# Substitutions in a nanobody directed at a NIPSNAP domain-containing protein

The target was a NIPSNAP domain-containing protein from Actinomycetes, or possibly one domain of it. The site was largely helical, bordered by a strand and a loop.

Target sequence: MFYEIRTEHARPGRGAELARYLDETVIPLHREQGMQVVGSFTGAADTVVWIRRFEDDADRERILEAVHQDPRCAAPAAAVSALTSDPAATIRLVPTAGSALR

Starting nanobody (VHH) sequence: QVQLVESGGGLVQPGGSLRLSCAASGRGFSTLNENWVRQPPGKGLEWVSGIFGKTGASTYADSVEGRFTIIRDNDKKMVYLQMTSLKTEDTAVYYCARTDRDDFRAFYEGQGTQVTVSS

Predicted complex (target, then binder):
């Protein structure tokens, strides 16, 4: 089991718009395919962060493939490209012993 | 790195036909999902059709099923959208788009191609 921190880089001034689009469209589509989305956050400099949890690499691959094969995801993927300046950055993490997230 | 260039749009009467073309360059052409999306006047992007890479299966939005056909030519690195029985609601700028499994983004670099269906 691991968490994945995904940082999206919105174009200047578009951070709030990207956050709304992620919350209203992108995250629900991922959840529908079985992704555990732990939370989403706005940050400085028009960044938006969302955190995903996977059981293992096989679970991650299965869910991402299901999203990729969903025809409803093509137009939202294009919209995300229009709102962002760079590909997302990802960091894989495991909880510490004292973490409330499991 | 992939560059996408759309062409083949134009003005057509209702019931008419057009074939849109998308030229792609770079590597990985046959392994990506290829899609057509469109932007009607004053509206957001909507998905039209896609070819899913591994299976090669073609899929369509309900509004175009039976009228549009998506075609991929791996040798020429071309994707086409054959449109027939065009309606005024098909008026839009059409873009080809590729989706990446690991990054929820679509890649397109052209201006799109305008399709106008009007009597």

In the starting model, binder residues 101 to 106 lay across the site, while binder Asn33, Trp47 and Phe52 met the target between His68 and Ala75. All structures and outcomes were computed, and none was measured experimentally. Each candidate carried a substitution in the binder and was compared with the current lead, initially the starting design.

## Phe104→Leu

Leucine replaced Phe104, which occupied a pocket lined by target Val26, His30, Val67, Cys73, Pro76, Ala77 and Val80. The substitution was predicted to be deleterious and was not kept. No reliable complex emerged, but leucine may have been too small to fill the pocket.

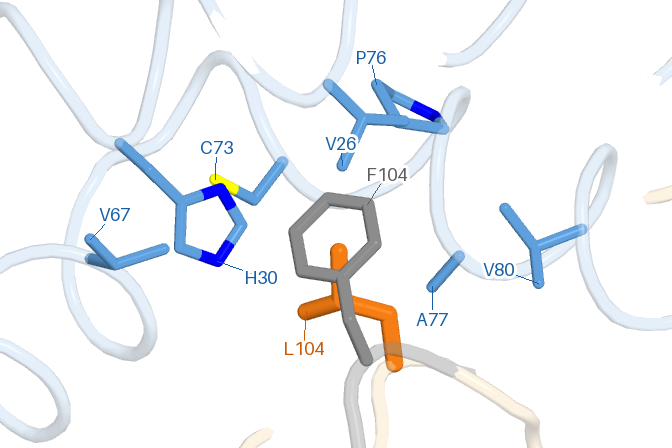
Phe104→Leu, with the old side chain in gray, the new one in orange and target residues, including Val26, His30 and Val80, in blue. Here and below, any dashes link polar atoms that lie close in one sampled model; the text counts only contacts that most of the models share.

## Arg101→Tyr

Arg101, here exchanged for tyrosine, formed a salt bridge with target Glu61 and lay against Leu64, Glu65 and His68. The result was a predicted loss, and arginine stayed. The binder could not be placed with confidence, possibly because a neutral ring cannot pair with the acidic helix as arginine does.

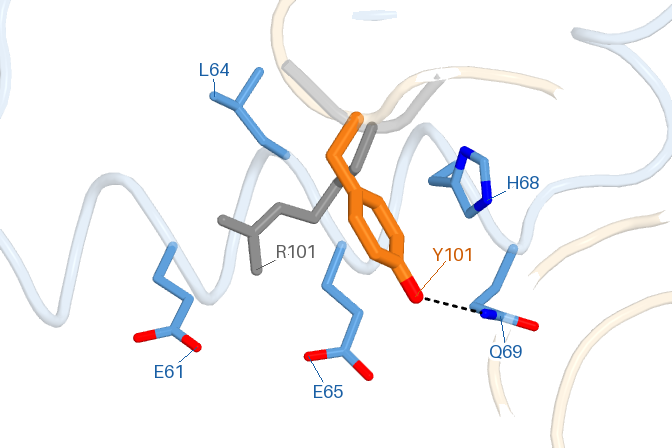
Arg101→Tyr beside target Glu61, Leu64, Glu65 and His68.

## Thr99→His

Histidine was introduced at Thr99, which only grazed target His68, Ala74 and Ala77. This candidate was set aside as a predicted loss. Its geometry was uncertain, although a ring may need more room than this position offered.

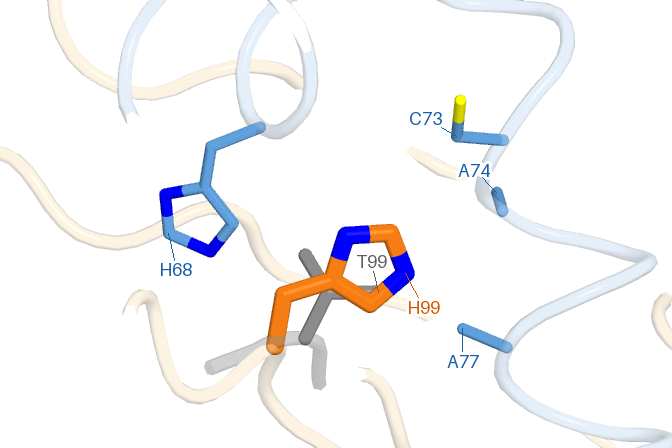
Thr99→His near target His68, Cys73, Ala74 and Ala77.

## Arg101→Ser

Serine took the place of Arg101, the salt-bridge partner of target Glu61. The change was predicted to be deleterious, leaving the lead unaltered. No dependable structure resulted, but losses with both a small and a large neutral residue suggested that charge mattered.

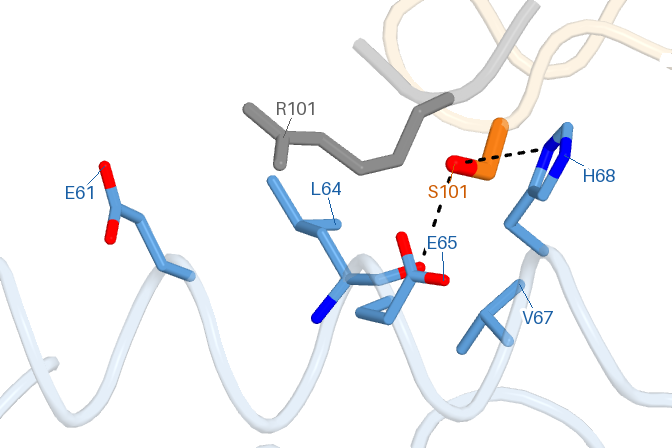
Arg101→Ser with target Glu61, Leu64, Glu65 and His68.

## Phe52→Gln

Phe52, which rested on target Gln69 and Pro71, became glutamine. The predicted effect was neutral, so the lead stood. Gln52 hydrogen-bonded to Gln69 but left Pro71, while binder Asn33 lost its bond to the target His68 backbone and binder Arg105 left target Pro87. These changes may have cancelled out.

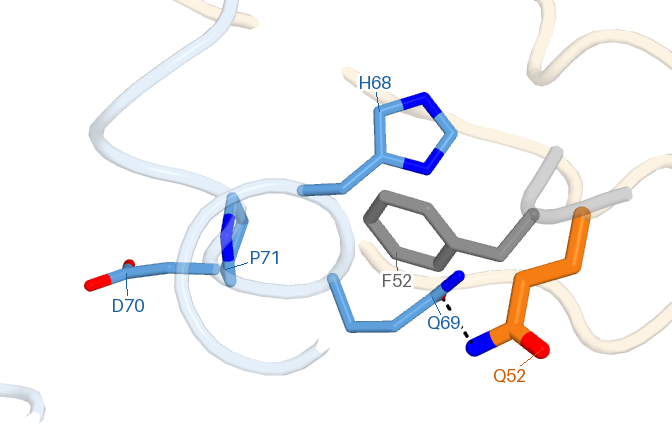
Phe52→Gln alongside target Gln69, Asp70 and Pro71.

## Asn35→Asp

Aspartate replaced Asn35, which made only glancing contact with target Ala74. Predicted to be neutral, the substitution was not adopted. Asp35 remained equally peripheral, which probably explained why its charge mattered little.

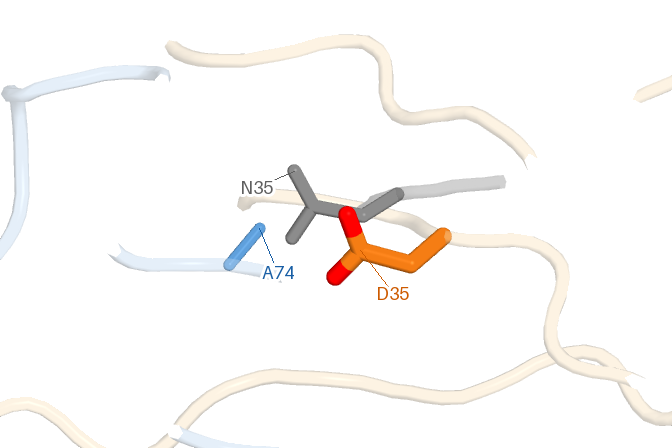
Asn35→Asp near target Ala74.

## Arg105→Leu

Arg105 hydrogen-bonded to target Thr84 and the Asp86 backbone and lay against Pro87. Replacing it with leucine brought a predicted loss, and arginine was retained. The modelled arrangement was unreliable, but leucine's inability to form side-chain hydrogen bonds was a plausible cause.

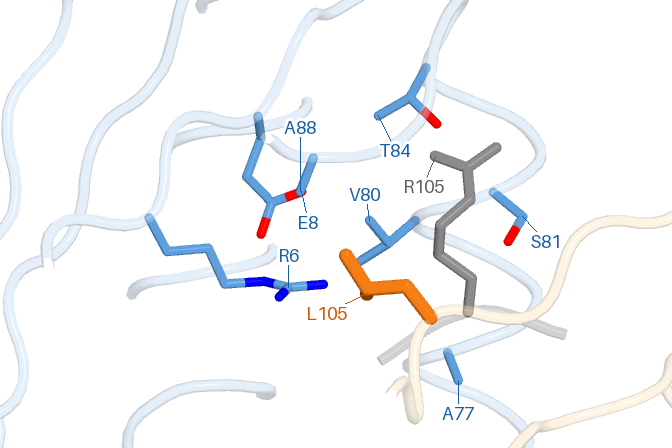
Arg105→Leu among target Arg6, Glu8, Val80 and Thr84.

## Asp103→Gln

Glutamine replaced Asp103, which formed a salt bridge with Arg6 on the target strand. The substitution was predicted to be strongly beneficial, and this candidate became the current lead.

Gln103 made a backbone hydrogen bond to target Arg6, packed against Pro87 and Ala88, and hydrogen-bonded to the Ala88 backbone. Binder Asn33 ceased to pack against target His68. The longer amide apparently engaged both strand and loop, which may have outweighed a salt bridge, since charged groups are costly to remove from water.

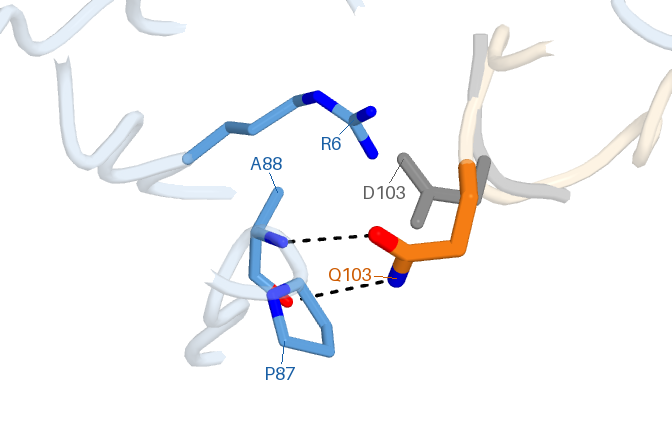
Asp103→Gln with target Arg6, Pro87 and Ala88.

## Arg101→Pro

In the new lead, Arg101 paired with target Glu61 and Glu65, touched Leu64 and His68, and lay near the like-charged Arg60. Proline here was predicted to be deleterious and was rejected. It kept only the His68 contact. A new salt bridge from binder Asp102 to target Arg60 and a hydrogen bond from binder Thr99 to target His68 seemingly compensated only in part.

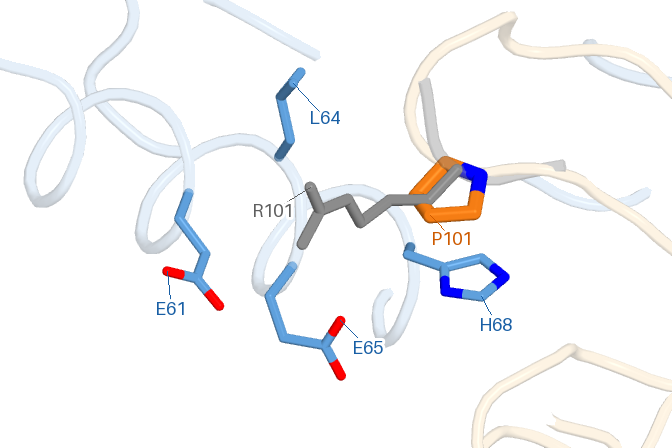
Arg101→Pro facing target Glu61, Leu64, Glu65 and His68.

## Phe52→Arg

Arginine replaced Phe52, which now contacted target Gln69, Asp70 and Pro71. A predicted loss followed, and the lead was unchanged. Arg52 touched only Gln69 and formed no salt bridge with Asp70, so it probably gave up nonpolar packing without a polar bond in return.

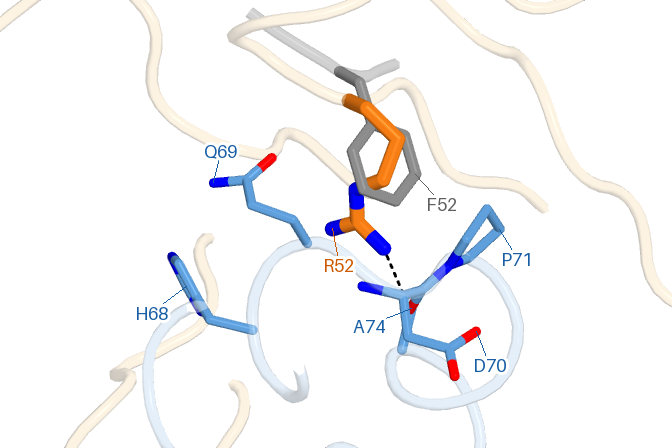
Phe52→Arg beside target Gln69, Asp70 and Pro71.

## Arg101→Gln

Arg101, bridging target Glu61 and Glu65, was changed to glutamine. The predicted loss was large, and the candidate was discarded. Gln101 still lay against target Leu64 and His68, and binder Asp102 gained a salt bridge with target Arg60, but the glutamate pairing was gone. This again implicated charge, although the contacts did not explain why glutamine fared worse than proline.

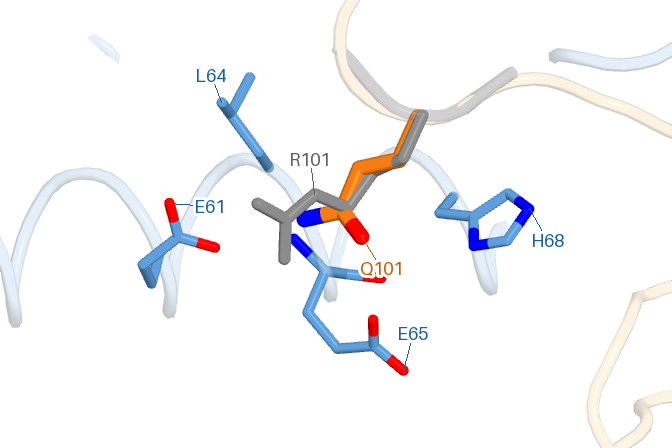
Arg101→Gln against target Glu61, Leu64, Glu65 and His68.

## Arg105→Ile

In the current lead, Arg105 formed a salt bridge with target Glu8, lay against Val80 and Thr84, and hydrogen-bonded to Thr84. Isoleucine was predicted to be strongly deleterious and was not retained. No trustworthy placement was obtained, but a branched hydrocarbon could supply neither polar interaction, which likely contributed.

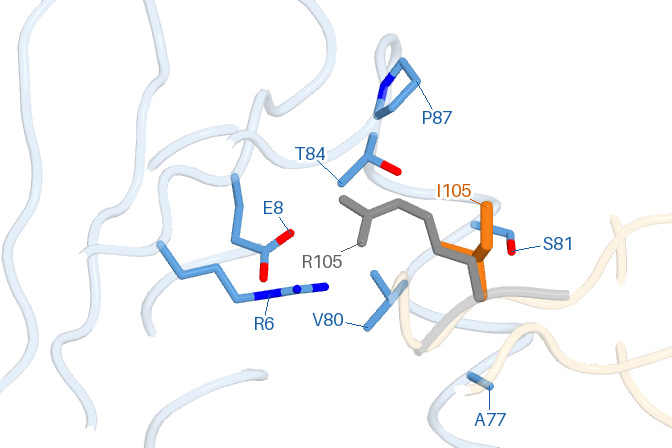
Arg105→Ile near target Arg6, Glu8, Val80 and Thr84.

## Phe104→Tyr

Tyrosine added a hydroxyl to Phe104, in the pocket bounded by target residues including Val26, Val67 and Val80. This was predicted to be neutral, and phenylalanine stayed. Tyr104 preserved the packing and hydrogen-bonded to the target Cys73 backbone. That bond perhaps only repaid the cost of burying the hydroxyl, leaving the aromatic ring as the important feature.

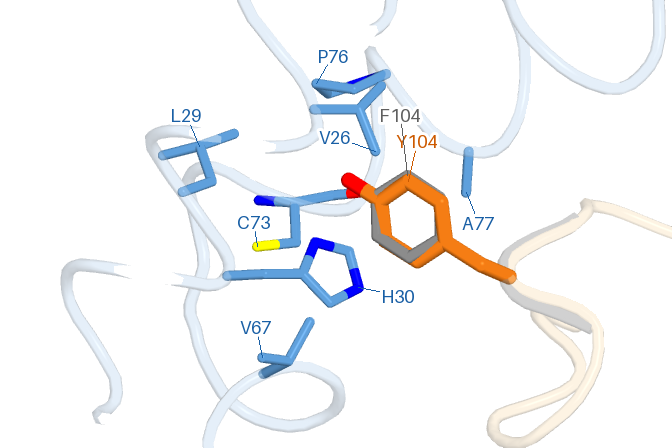
Phe104→Tyr among target Val26, His30, Val67 and Cys73.

## Arg105→Tyr

Tyrosine was next placed at Arg105, the partner of target Glu8 and Thr84. The candidate showed a large predicted loss and was dropped. Its contacts could not be assigned reliably, but an aromatic side chain appeared no more able than aliphatic ones to replace arginine's charge and flexible reach.

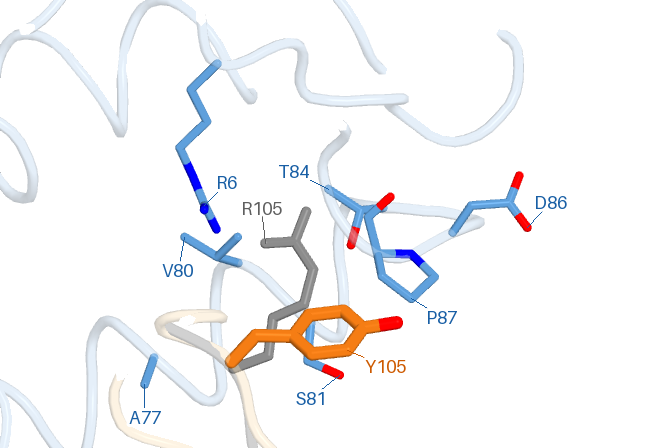
Arg105→Tyr with target Arg6, Val80, Thr84 and Pro87.

## Ala106→Leu

Leucine replaced Ala106, which touched target Ala78 and hydrogen-bonded through its backbone to Ser81 and the Ala77 backbone. A large predicted gain made this candidate, Asp103→Gln/Ala106→Leu, the current lead.

Leu106 kept the Ser81 bond and packed against both Ala77 and Ala78, although the backbone bond to Ala77 was lost. Adjacent alanines present a shallow nonpolar surface on a helix, and leucine probably covered it more fully than a methyl group could.

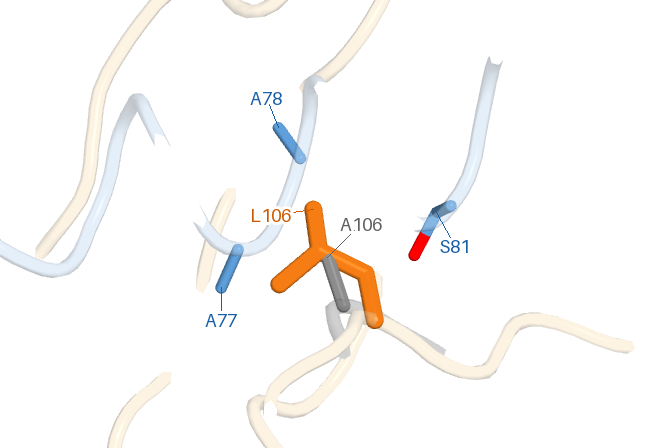
Ala106→Leu beside target Ala77, Ala78 and Ser81.

## Thr99→Arg

Thr99, by now resting on target His68, became arginine. The substitution was predicted to be deleterious and was not carried forward. Arg99 hydrogen-bonded to the target Val67 and His68 backbones and contacted His68 and Cys73, but binder Arg105 lost its salt bridge to target Glu8 and its contact with Val80. As with histidine, added bulk may have disturbed the surrounding interface.

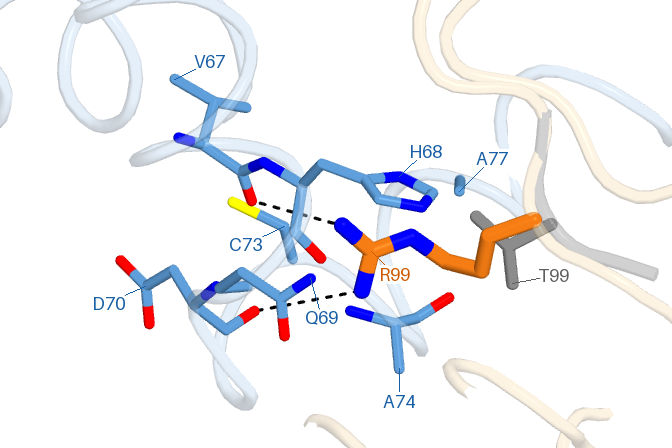
Thr99→Arg near target Val67, His68 and Cys73.

## Phe52→Val

Valine replaced Phe52, whose ring then touched target Gln69, Asp70, Pro71 and Ala74. The change was predicted to be beneficial and joined the current lead. Val52 retained Gln69 and Pro71, and binder Ala57 also came to rest on target Pro71. A compact nonpolar residue may have let its neighbours approach while preserving the proline contact that glutamine and arginine had lost.

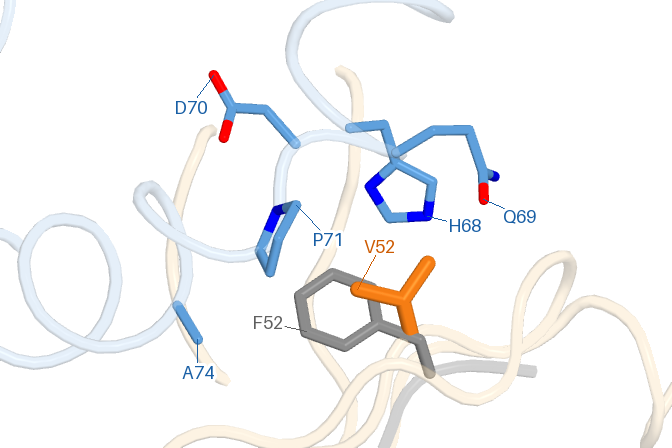
Phe52→Val with target Gln69, Asp70, Pro71 and Ala74.

## Leu106→Trp

Tryptophan replaced Leu106, which covered target Ala77 and Ala78. The outcome was a large predicted loss, so leucine remained. Trp106 kept the backbone bond to target Ser81 but lay against Ala78 and Ser81, leaving Ala77. The rigid indole was probably too large to sit where leucine had.

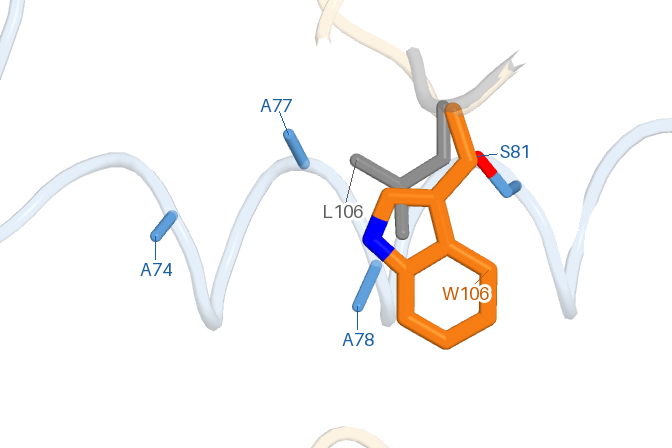
Leu106→Trp alongside target Ala77, Ala78 and Ser81.

## Phe52→Val/Asp103→Gln/Ala106→Leu

The best design overall combined these substitutions. It represented a large predicted gain over the start, and its interface was modelled with confidence.

Final sequence: QVQLVESGGGLVQPGGSLRLSCAASGRGFSTLNENWVRQPPGKGLEWVSGIVGKTGASTYADSVEGRFTIIRDNDKKMVYLQMTSLKTEDTAVYYCARTDRDQFRLFYEGQGTQVTVSS

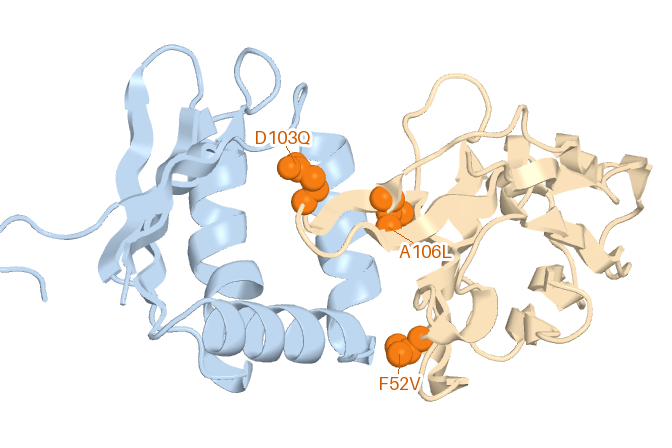
The whole final complex, with the target in pale blue, the binder in pale orange and the side chains of Phe52→Val/Asp103→Gln/Ala106→Leu as orange spheres.

The predictions favored an interface carried by binder residues 101 to 106. At its centre, position 104 called for an aromatic ring, phenylalanine or tyrosine, in the pocket between the target's helices. Arginine was preferred at 101, facing target Glu61 and Glu65, and at 105, facing target Glu8 and Thr84. Position 103 was better served by glutamine, which reached the target loop at Pro87 and Ala88, than by aspartate. Moderately sized nonpolar residues suited the flanking surfaces: leucine at 106 over target Ala77 and Ala78, and valine at 52 against target Pro71.

The predictions disfavored neutral replacements for either arginine, leucine at 104, arginine at 52, tryptophan at 106, and bulky residues in place of Thr99. Extra hydrogen bonds did not by themselves ensure a predicted gain, particularly when neighbouring contacts were lost.